The target is a DUF3883 domain-containing protein, and the sequence used here may represent just one of its domains. The site comprises the end of a helix, the loop that follows it, and neighbouring strands and loops.

Target sequence: MIESKAIEFVAKYYQNLGYSVIDRQKDNVGYDLLVENSIEKLHIEVKGTSGPDRRFFLSRNERRKSEEIPEWRLALVSSALSKPRMKIYTASEMERAFSFDAKCWECTENNQDTSL

The starting binder is an antibody Fv: VH: DVQLQESGPSLVKPSQTLSLTCSVTGDSITYDAWSWIRKFPGNRLEYMGYVQIDGRTAYNPSLKSRISITRDTSKNQYYLDLNSVTTEDTATYYCANSPHEYWGQGTLVTVSA VL: DIVLTQSPATLSVTPGNSVSLSCRASQSVGDNLHWYQQKSHESPRLLIKYISQRESGIPSRFRGRGRGTRFRLSINSVETEDFGMYFCQQGQKGIFTFGGGTKLEIK

Residues are numbered sequentially along each chain, without an antibody numbering scheme. Antibody residues are labelled heavy or light, and unlabelled residues belong to the target. Every structure and every judgement of binding here is a computed prediction, never a measurement.

At the start, the helix end around Asn16 and Leu17 meets both antibody chains, while heavy-chain loops reach the strand running from Arg85 to Ile88. Each round mutates the best design so far, called the reference, and is compared with it.

Round 1 makes heavy Ser98→Ile in CDR-H3, where the serine only grazes Asn16 and Leu17. Computed binding goes up. Isoleucine packs against both residues, although heavy Ala33 loses its packing on Leu17. The larger nonpolar side chain probably fills space that serine leaves open. This design becomes the reference.

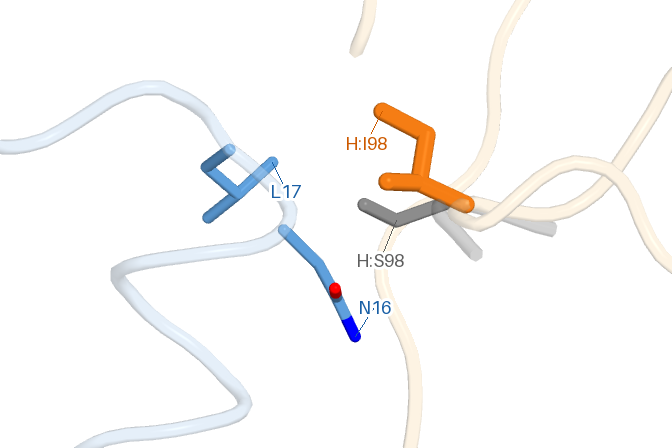
Heavy Ser98→Ile beside Asn16 and Leu17, with the old side chain gray, the new one orange and target residues blue. Here and below, any dashes link polar atoms that lie close in one sampled model; a bond that most other predictions lack is treated as absent in the text.

Round 2 combines heavy Thr30→Glu in CDR-H1 with light Gly91→Asn and Lys93→Asn in CDR-L3. The threonine brushes Met86 and the glycine brushes Gly18. The lysine lies against Asn37 and Ser38, and its backbone hydrogen-bonds to Gly18 and Ser38. Predicted binding is improved. Heavy Glu30 forms a salt bridge with Lys87, light Asn91 hydrogen-bonds to the Asn16 backbone, and light Asn93 keeps the backbone bonds but gives up the packing on Asn37. The new polar contacts plausibly help, though the credit cannot be divided. All three mutations enter the reference.

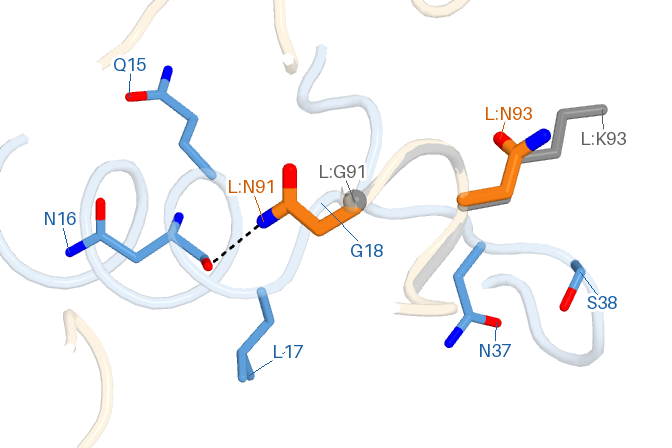
Light Lys93→Asn and Gly91→Asn near Asn16, Gly18, Asn37 and Ser38.

Round 3 tests heavy Asp27→Gly and Ala33→Lys, both in CDR-H1, with light Asn91→Arg. The aspartate pairs with Arg85, the alanine lightly touches Tyr13 and Leu17, and the asparagine bonds to the Asn16 backbone. The combination is predicted to be very harmful. No reliable pose emerges, so new contacts cannot be read. A lost salt bridge or long, charged side chains crowding the helix end could each be responsible.

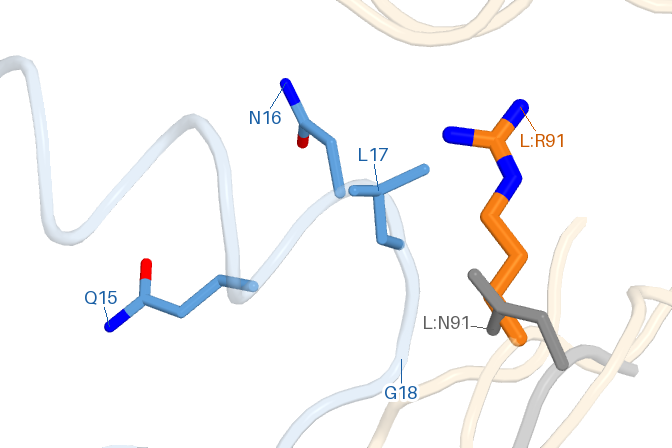
Light Asn91→Arg laid onto the reference pose, beside Gln15 through Gly18.

In round 4, light Asn93→Arg replaces a residue that rests on Ser38 and bonds through its backbone to Gly18 and Ser38. Predicted binding is essentially unchanged. Arginine keeps those contacts and adds packing on Asn37, while light Ile95 settles against Ser38. Backbone bonds need no particular side chain, which may explain the tolerance. The reference keeps asparagine.

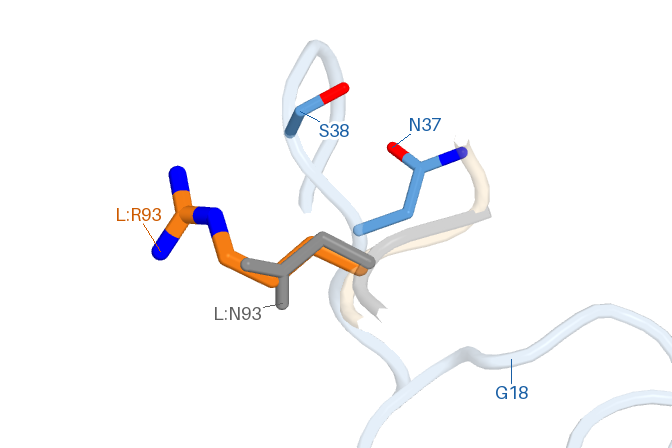
Light Asn93→Arg with Gly18, Asn37 and Ser38.

Round 5 brings together heavy Tyr31→Asp, heavy Ile98→Phe and light Asn91→Phe. In the reference, this CDR-H1 tyrosine hydrogen-bonds to Arg54 and lies against Arg85, the isoleucine covers Asn16 and Leu17, and the asparagine bonds to the Asn16 backbone. Computed binding goes down sharply, and the complex cannot be modelled with confidence. The phenylalanines may overfill the space around Asn16, or the missing tyrosine ring may matter more.

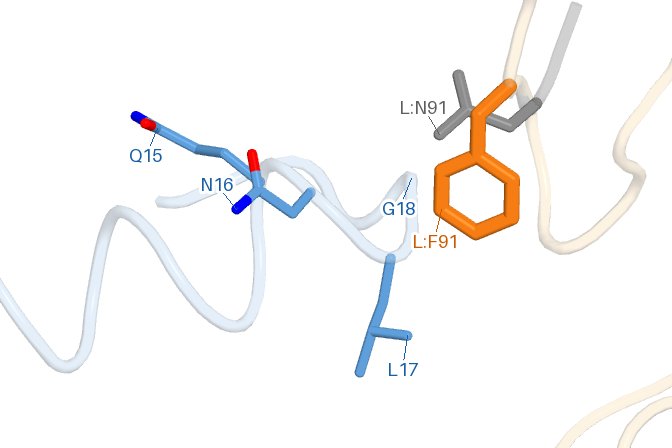
Light Asn91→Phe near Gln15, Asn16, Leu17 and Gly18.

Round 6 makes heavy Pro99→Gln in CDR-H3, light Tyr50→Ser in CDR-L2 and light Ile95→Thr in CDR-L3. The proline packs against Asn16, the tyrosine hydrogen-bonds to Asn16 and the Gln15 backbone, and the isoleucine skims Ser38. Predicted binding is reduced. The glutamine hardly reaches Asn16, neither serine nor threonine holds a lasting contact, and heavy Ile53 leaves Ile88. Light Lys49 gains a hydrogen bond to Asn16, and light Asn91 and Gly94 engage Gly18, but these apparently fail to make up for the losses.

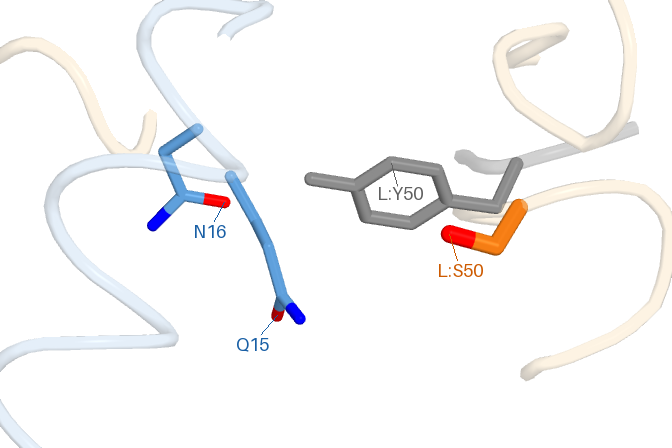
Light Tyr50→Ser opposite Gln15 and Asn16.

Round 7 tries heavy Ile53→Leu in CDR-H2, light Ile51→Thr in CDR-L2 and light Phe96→Trp in CDR-L3. Heavy Ile53 sits against Tyr13, Met86 and Ile88, with a backbone hydrogen bond to Tyr13. Light Ile51 has no stable contact, and light Phe96 touches Leu17. Together the mutations are predicted to be harmless, though no help. Each new residue repeats its predecessor's contact pattern, probably because the contacting positions keep their aliphatic or aromatic character. The reference stays.

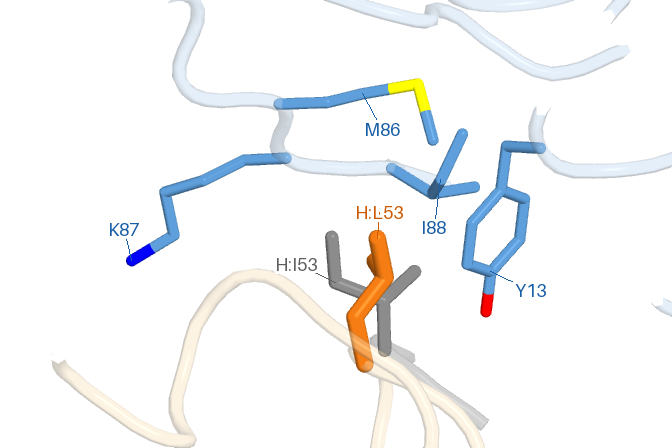
Heavy Ile53→Leu among Tyr13, Met86, Lys87 and Ile88.

Round 8 joins heavy Tyr31→Lys to light Tyr50→Trp and Ile95→Val. The heavy tyrosine contacts Arg54 and Arg85, the light tyrosine bonds to Gln15 and Asn16, and the isoleucine just reaches Ser38. Predicted binding is greatly reduced, with no trustworthy pose. Lysine would bring positive charge toward the arginines, and tryptophan lacks tyrosine's hydroxyl, but either explanation is conjecture.

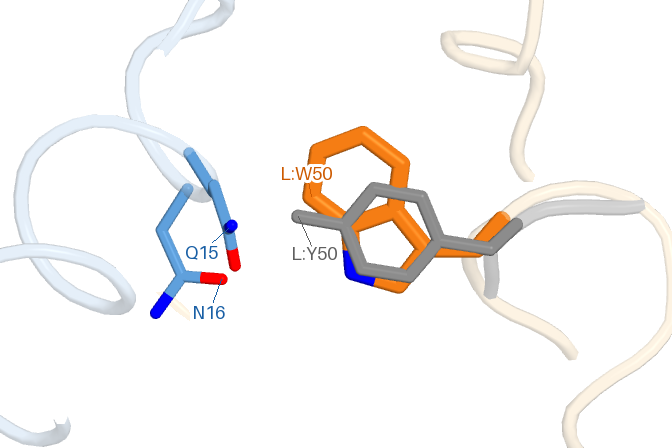
Light Tyr50→Trp laid onto the reference pose, next to Gln15 and Asn16.

Round 9 changes only heavy Tyr31→Arg, replacing the residue that bonds to Arg54 and lies along Arg85. This is predicted to be harmful. Arginine still packs against Arg85, but puts like charges close together. The Arg54 bond disappears, as does the salt bridge from heavy Glu30 to Lys87. Repulsion probably contributes, although aspartate here also belonged to a poorer design, so the tyrosine itself may be what suits this spot.

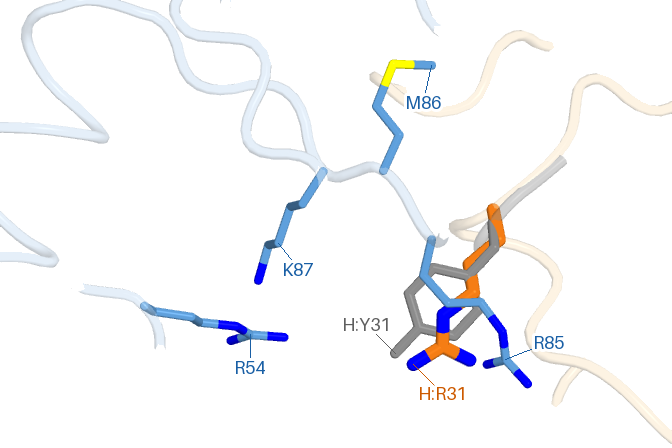
Heavy Tyr31→Arg near Arg54, Arg85 and Lys87.

In round 10, heavy Tyr50→Ile replaces a CDR-H2 ring that rests on Leu17. Computed binding holds about level. Isoleucine scarcely touches Leu17, while light Asn91 and Gly94 gain contacts with Gly18 and light Ile95 with Ser38. Either these compensate or the ring contributes little. The mutation is not carried forward.

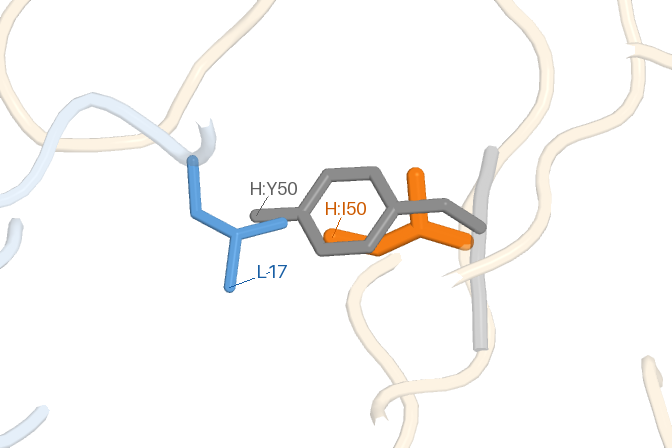
Heavy Tyr50→Ile beside Leu17.

Round 11 makes light Ile95→Pro, where the isoleucine has only a glancing contact with Ser38. Computed binding goes down. Proline makes no persistent contact, and losses spread: light Asn93 drops its backbone bond to Gly18, light Tyr50 its bond to Gln15, and heavy Ile53 its packing on Ile88. Proline's constrained backbone may reshape CDR-L3 and shift the whole fit.

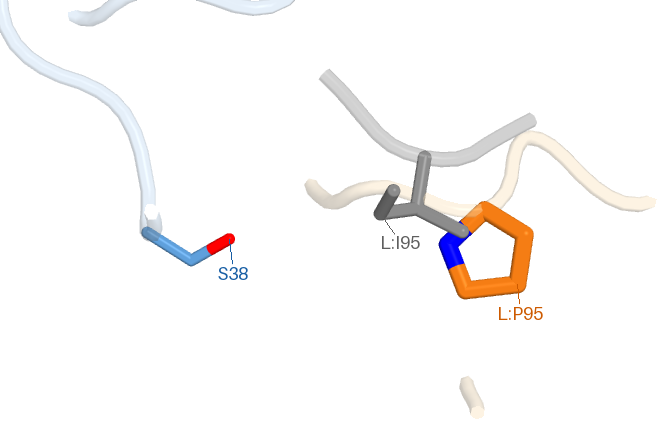
Light Ile95→Pro near Ser38.

Round 12 tests heavy Asp54→Asn in CDR-H2, where the aspartate lies against Ile88. Predicted binding is reduced. Asparagine keeps that contact, and light Gly94 even gains a backbone bond to Gly18, so the contacts do not explain the result. Losing a negative charge near a target surface rich in basic residues is one possibility.

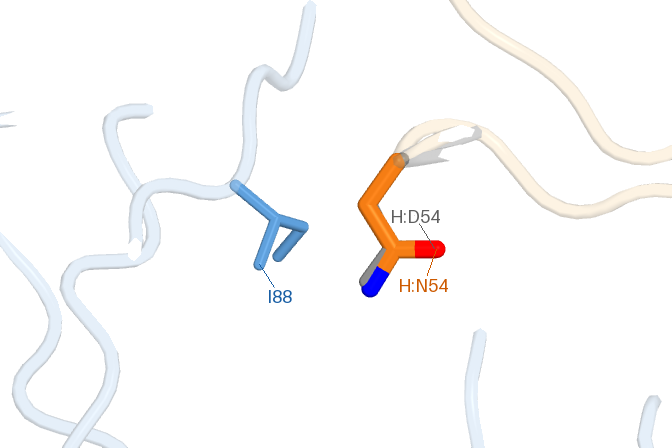
Heavy Asp54→Asn against Ile88.

Round 13 makes light Ile95→Leu, again at the residue that skims Ser38. The swap is predicted to be harmless, without a gain. Leucine touches Ser38 just as lightly, suggesting that side-chain branching matters little here. The reference is retained.

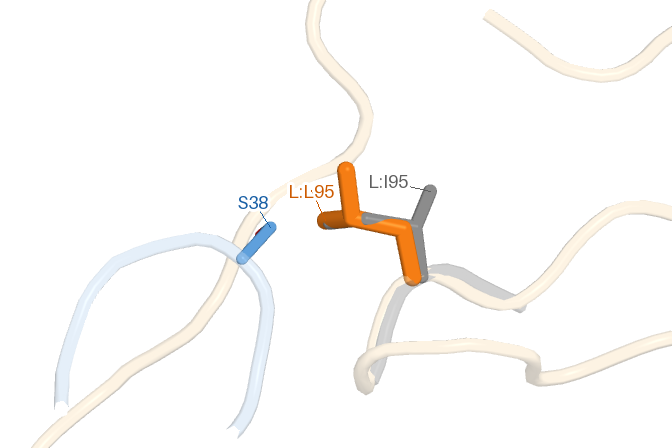
Light Ile95→Leu near Ser38.

In round 14, heavy Asp54→Ile replaces the aspartate beside Ile88. The mutation is predicted to be harmful. The new side chain still meets Ile88, but heavy Ile53 no longer does. A nonpolar neighbour might seem to suit Ile88, yet isoleucine and asparagine both fall short, which points tentatively to the aspartate's charge.

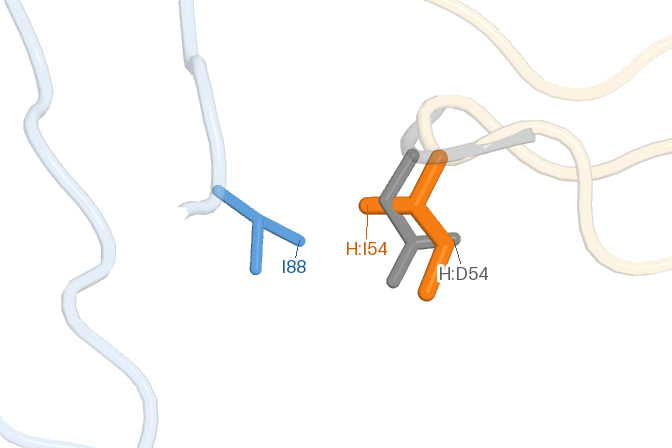
Heavy Asp54→Ile against Ile88.

Round 15 tries light Ile95→Gln at the same faint contact with Ser38. Predicted binding is about unchanged. Glutamine also only grazes Ser38, and light Gly94 adds a backbone bond to Gly18. This peripheral position seems to accept polar and nonpolar side chains alike. Isoleucine remains in the reference.

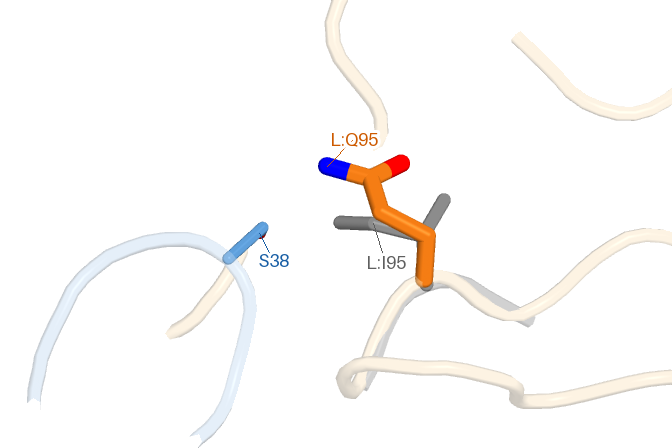
Light Ile95→Gln near Ser38.

Round 16 combines heavy Glu30→Ser, Gln52→Phe and Ile53→Phe. The glutamate pairs with Lys87, the CDR-H2 glutamine hydrogen-bonds to Tyr13 and Tyr19 while touching Leu17, and the isoleucine nestles against Tyr13, Met86 and Ile88. Computed binding goes down steeply, leaving no dependable pose. Serine cannot form the salt bridge, phenylalanine cannot replace glutamine's hydrogen bonds, and adjacent rings may be too bulky. Their separate effects are unknown.

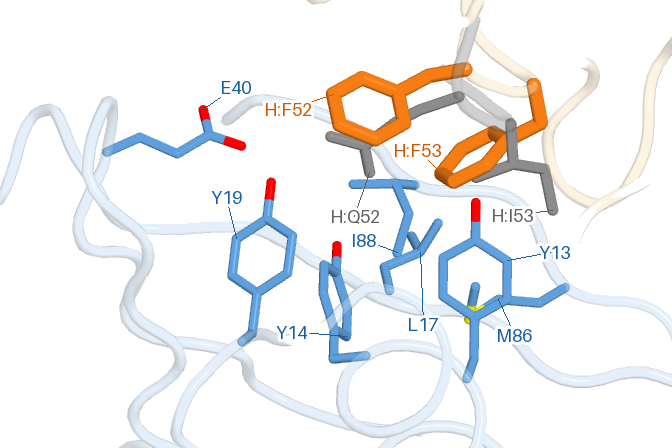
Heavy Gln52→Phe and Ile53→Phe with Tyr13, Leu17, Tyr19, Met86 and Ile88.

Round 17 makes heavy Asp27→Tyr, heavy Asp54→Ile and light Gly94→Arg. The aspartates contact Arg85 and Ile88 respectively, and the CDR-L3 glycine brushes Leu17, Gly18 and Asn37. The set is predicted to be strongly harmful. The tyrosine packs against Arg85 without a salt bridge, the isoleucine stays on Ile88, and the arginine reaches Ile39. Elsewhere, heavy Glu30 loses Lys87, heavy Gln52 its bond to Tyr13, and heavy Ile53 its contact with Ile88. Heavy Asp54→Ile is already unfavorable alone, and the other mutations probably deepen the loss.

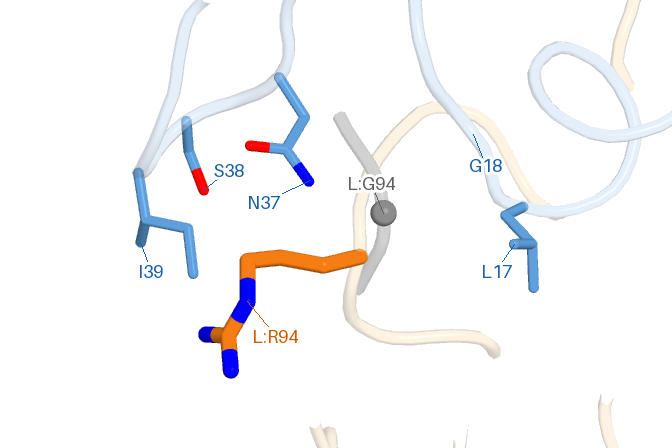
Light Gly94→Arg near Leu17, Gly18, Asn37, Ser38 and Ile39.

Round 18 tests heavy Asp27→Arg, heavy Asp54→Ser and light Asn93→Phe. The aspartates again contact Arg85 and Ile88, and the asparagine rests on Ser38 and bonds to it and Gly18. Predicted binding is much reduced. The arginine finds no steady partner, while serine still touches Ile88. Phenylalanine keeps the backbone-to-backbone bonds but packs on Asn37, losing the other Ser38 contacts. Removing acidic residues and reversing the charge opposite Arg85 is a likely cause, though it is not isolated.

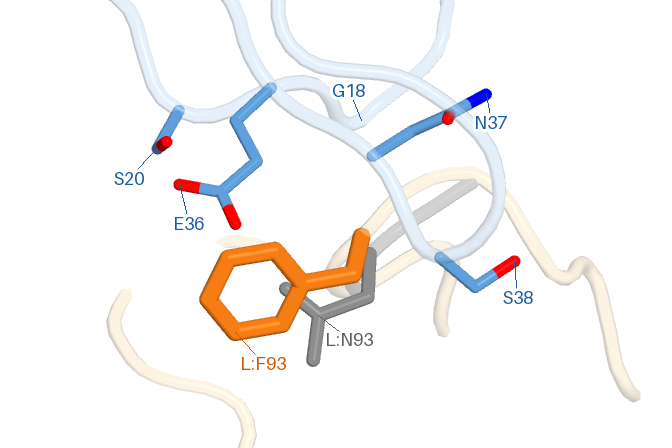
Light Asn93→Phe near Gly18, Asn37 and Ser38.

The best design overall is the reference from round 2, carrying heavy Thr30→Glu and Ser98→Ile with light Gly91→Asn and Lys93→Asn. Its predicted binding is far better than that of the start, although the modelled interface is only moderately confident.

Final sequence: VH: DVQLQESGPSLVKPSQTLSLTCSVTGDSIEYDAWSWIRKFPGNRLEYMGYVQIDGRTAYNPSLKSRISITRDTSKNQYYLDLNSVTTEDTATYYCANIPHEYWGQGTLVTVSA VL: DIVLTQSPATLSVTPGNSVSLSCRASQSVGDNLHWYQQKSHESPRLLIKYISQRESGIPSRFRGRGRGTRFRLSINSVETEDFGMYFCQQNQNGIFTFGGGTKLEIK

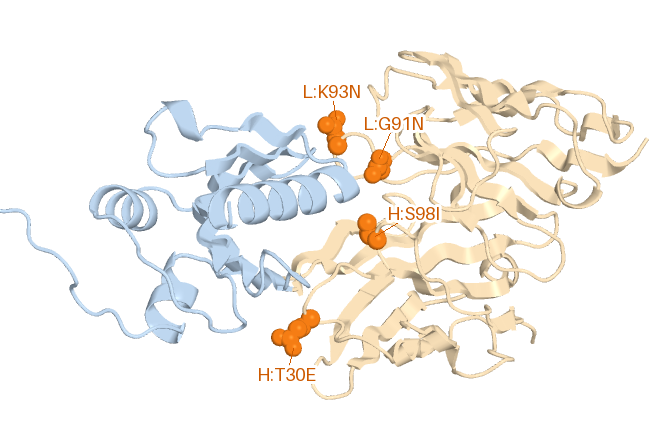
The final complex, with the target pale blue, the binder pale orange and side chains that differ from the start as orange spheres.

The predictions favor a snug fit around Asn16 and Leu17, with isoleucine at heavy 98 as the clearest single gain. The best design surrounds this helix end with heavy Pro99, an aromatic residue at light 96, and hydrogen bonds from light Tyr50, light Asn91 and heavy Gln52. An aliphatic residue at heavy 53 covers Tyr13, Met86 and Ile88, and the backbone of light 93 holds Gly18 and Ser38. Toward the basic part of the site, the predictions favor acids at heavy 27 and 30, tyrosine at heavy 31 and aspartate at heavy 54, with direct evidence only for the last two. Heavy 50 and light 93 and 95 allow some variation. The changes to avoid are positive charge facing Arg85, loss of heavy Asp54 and proline at light 95. Bulkier residues at heavy 52, 53 and 98 or light 91 are also suspect, though they were tried only in combinations.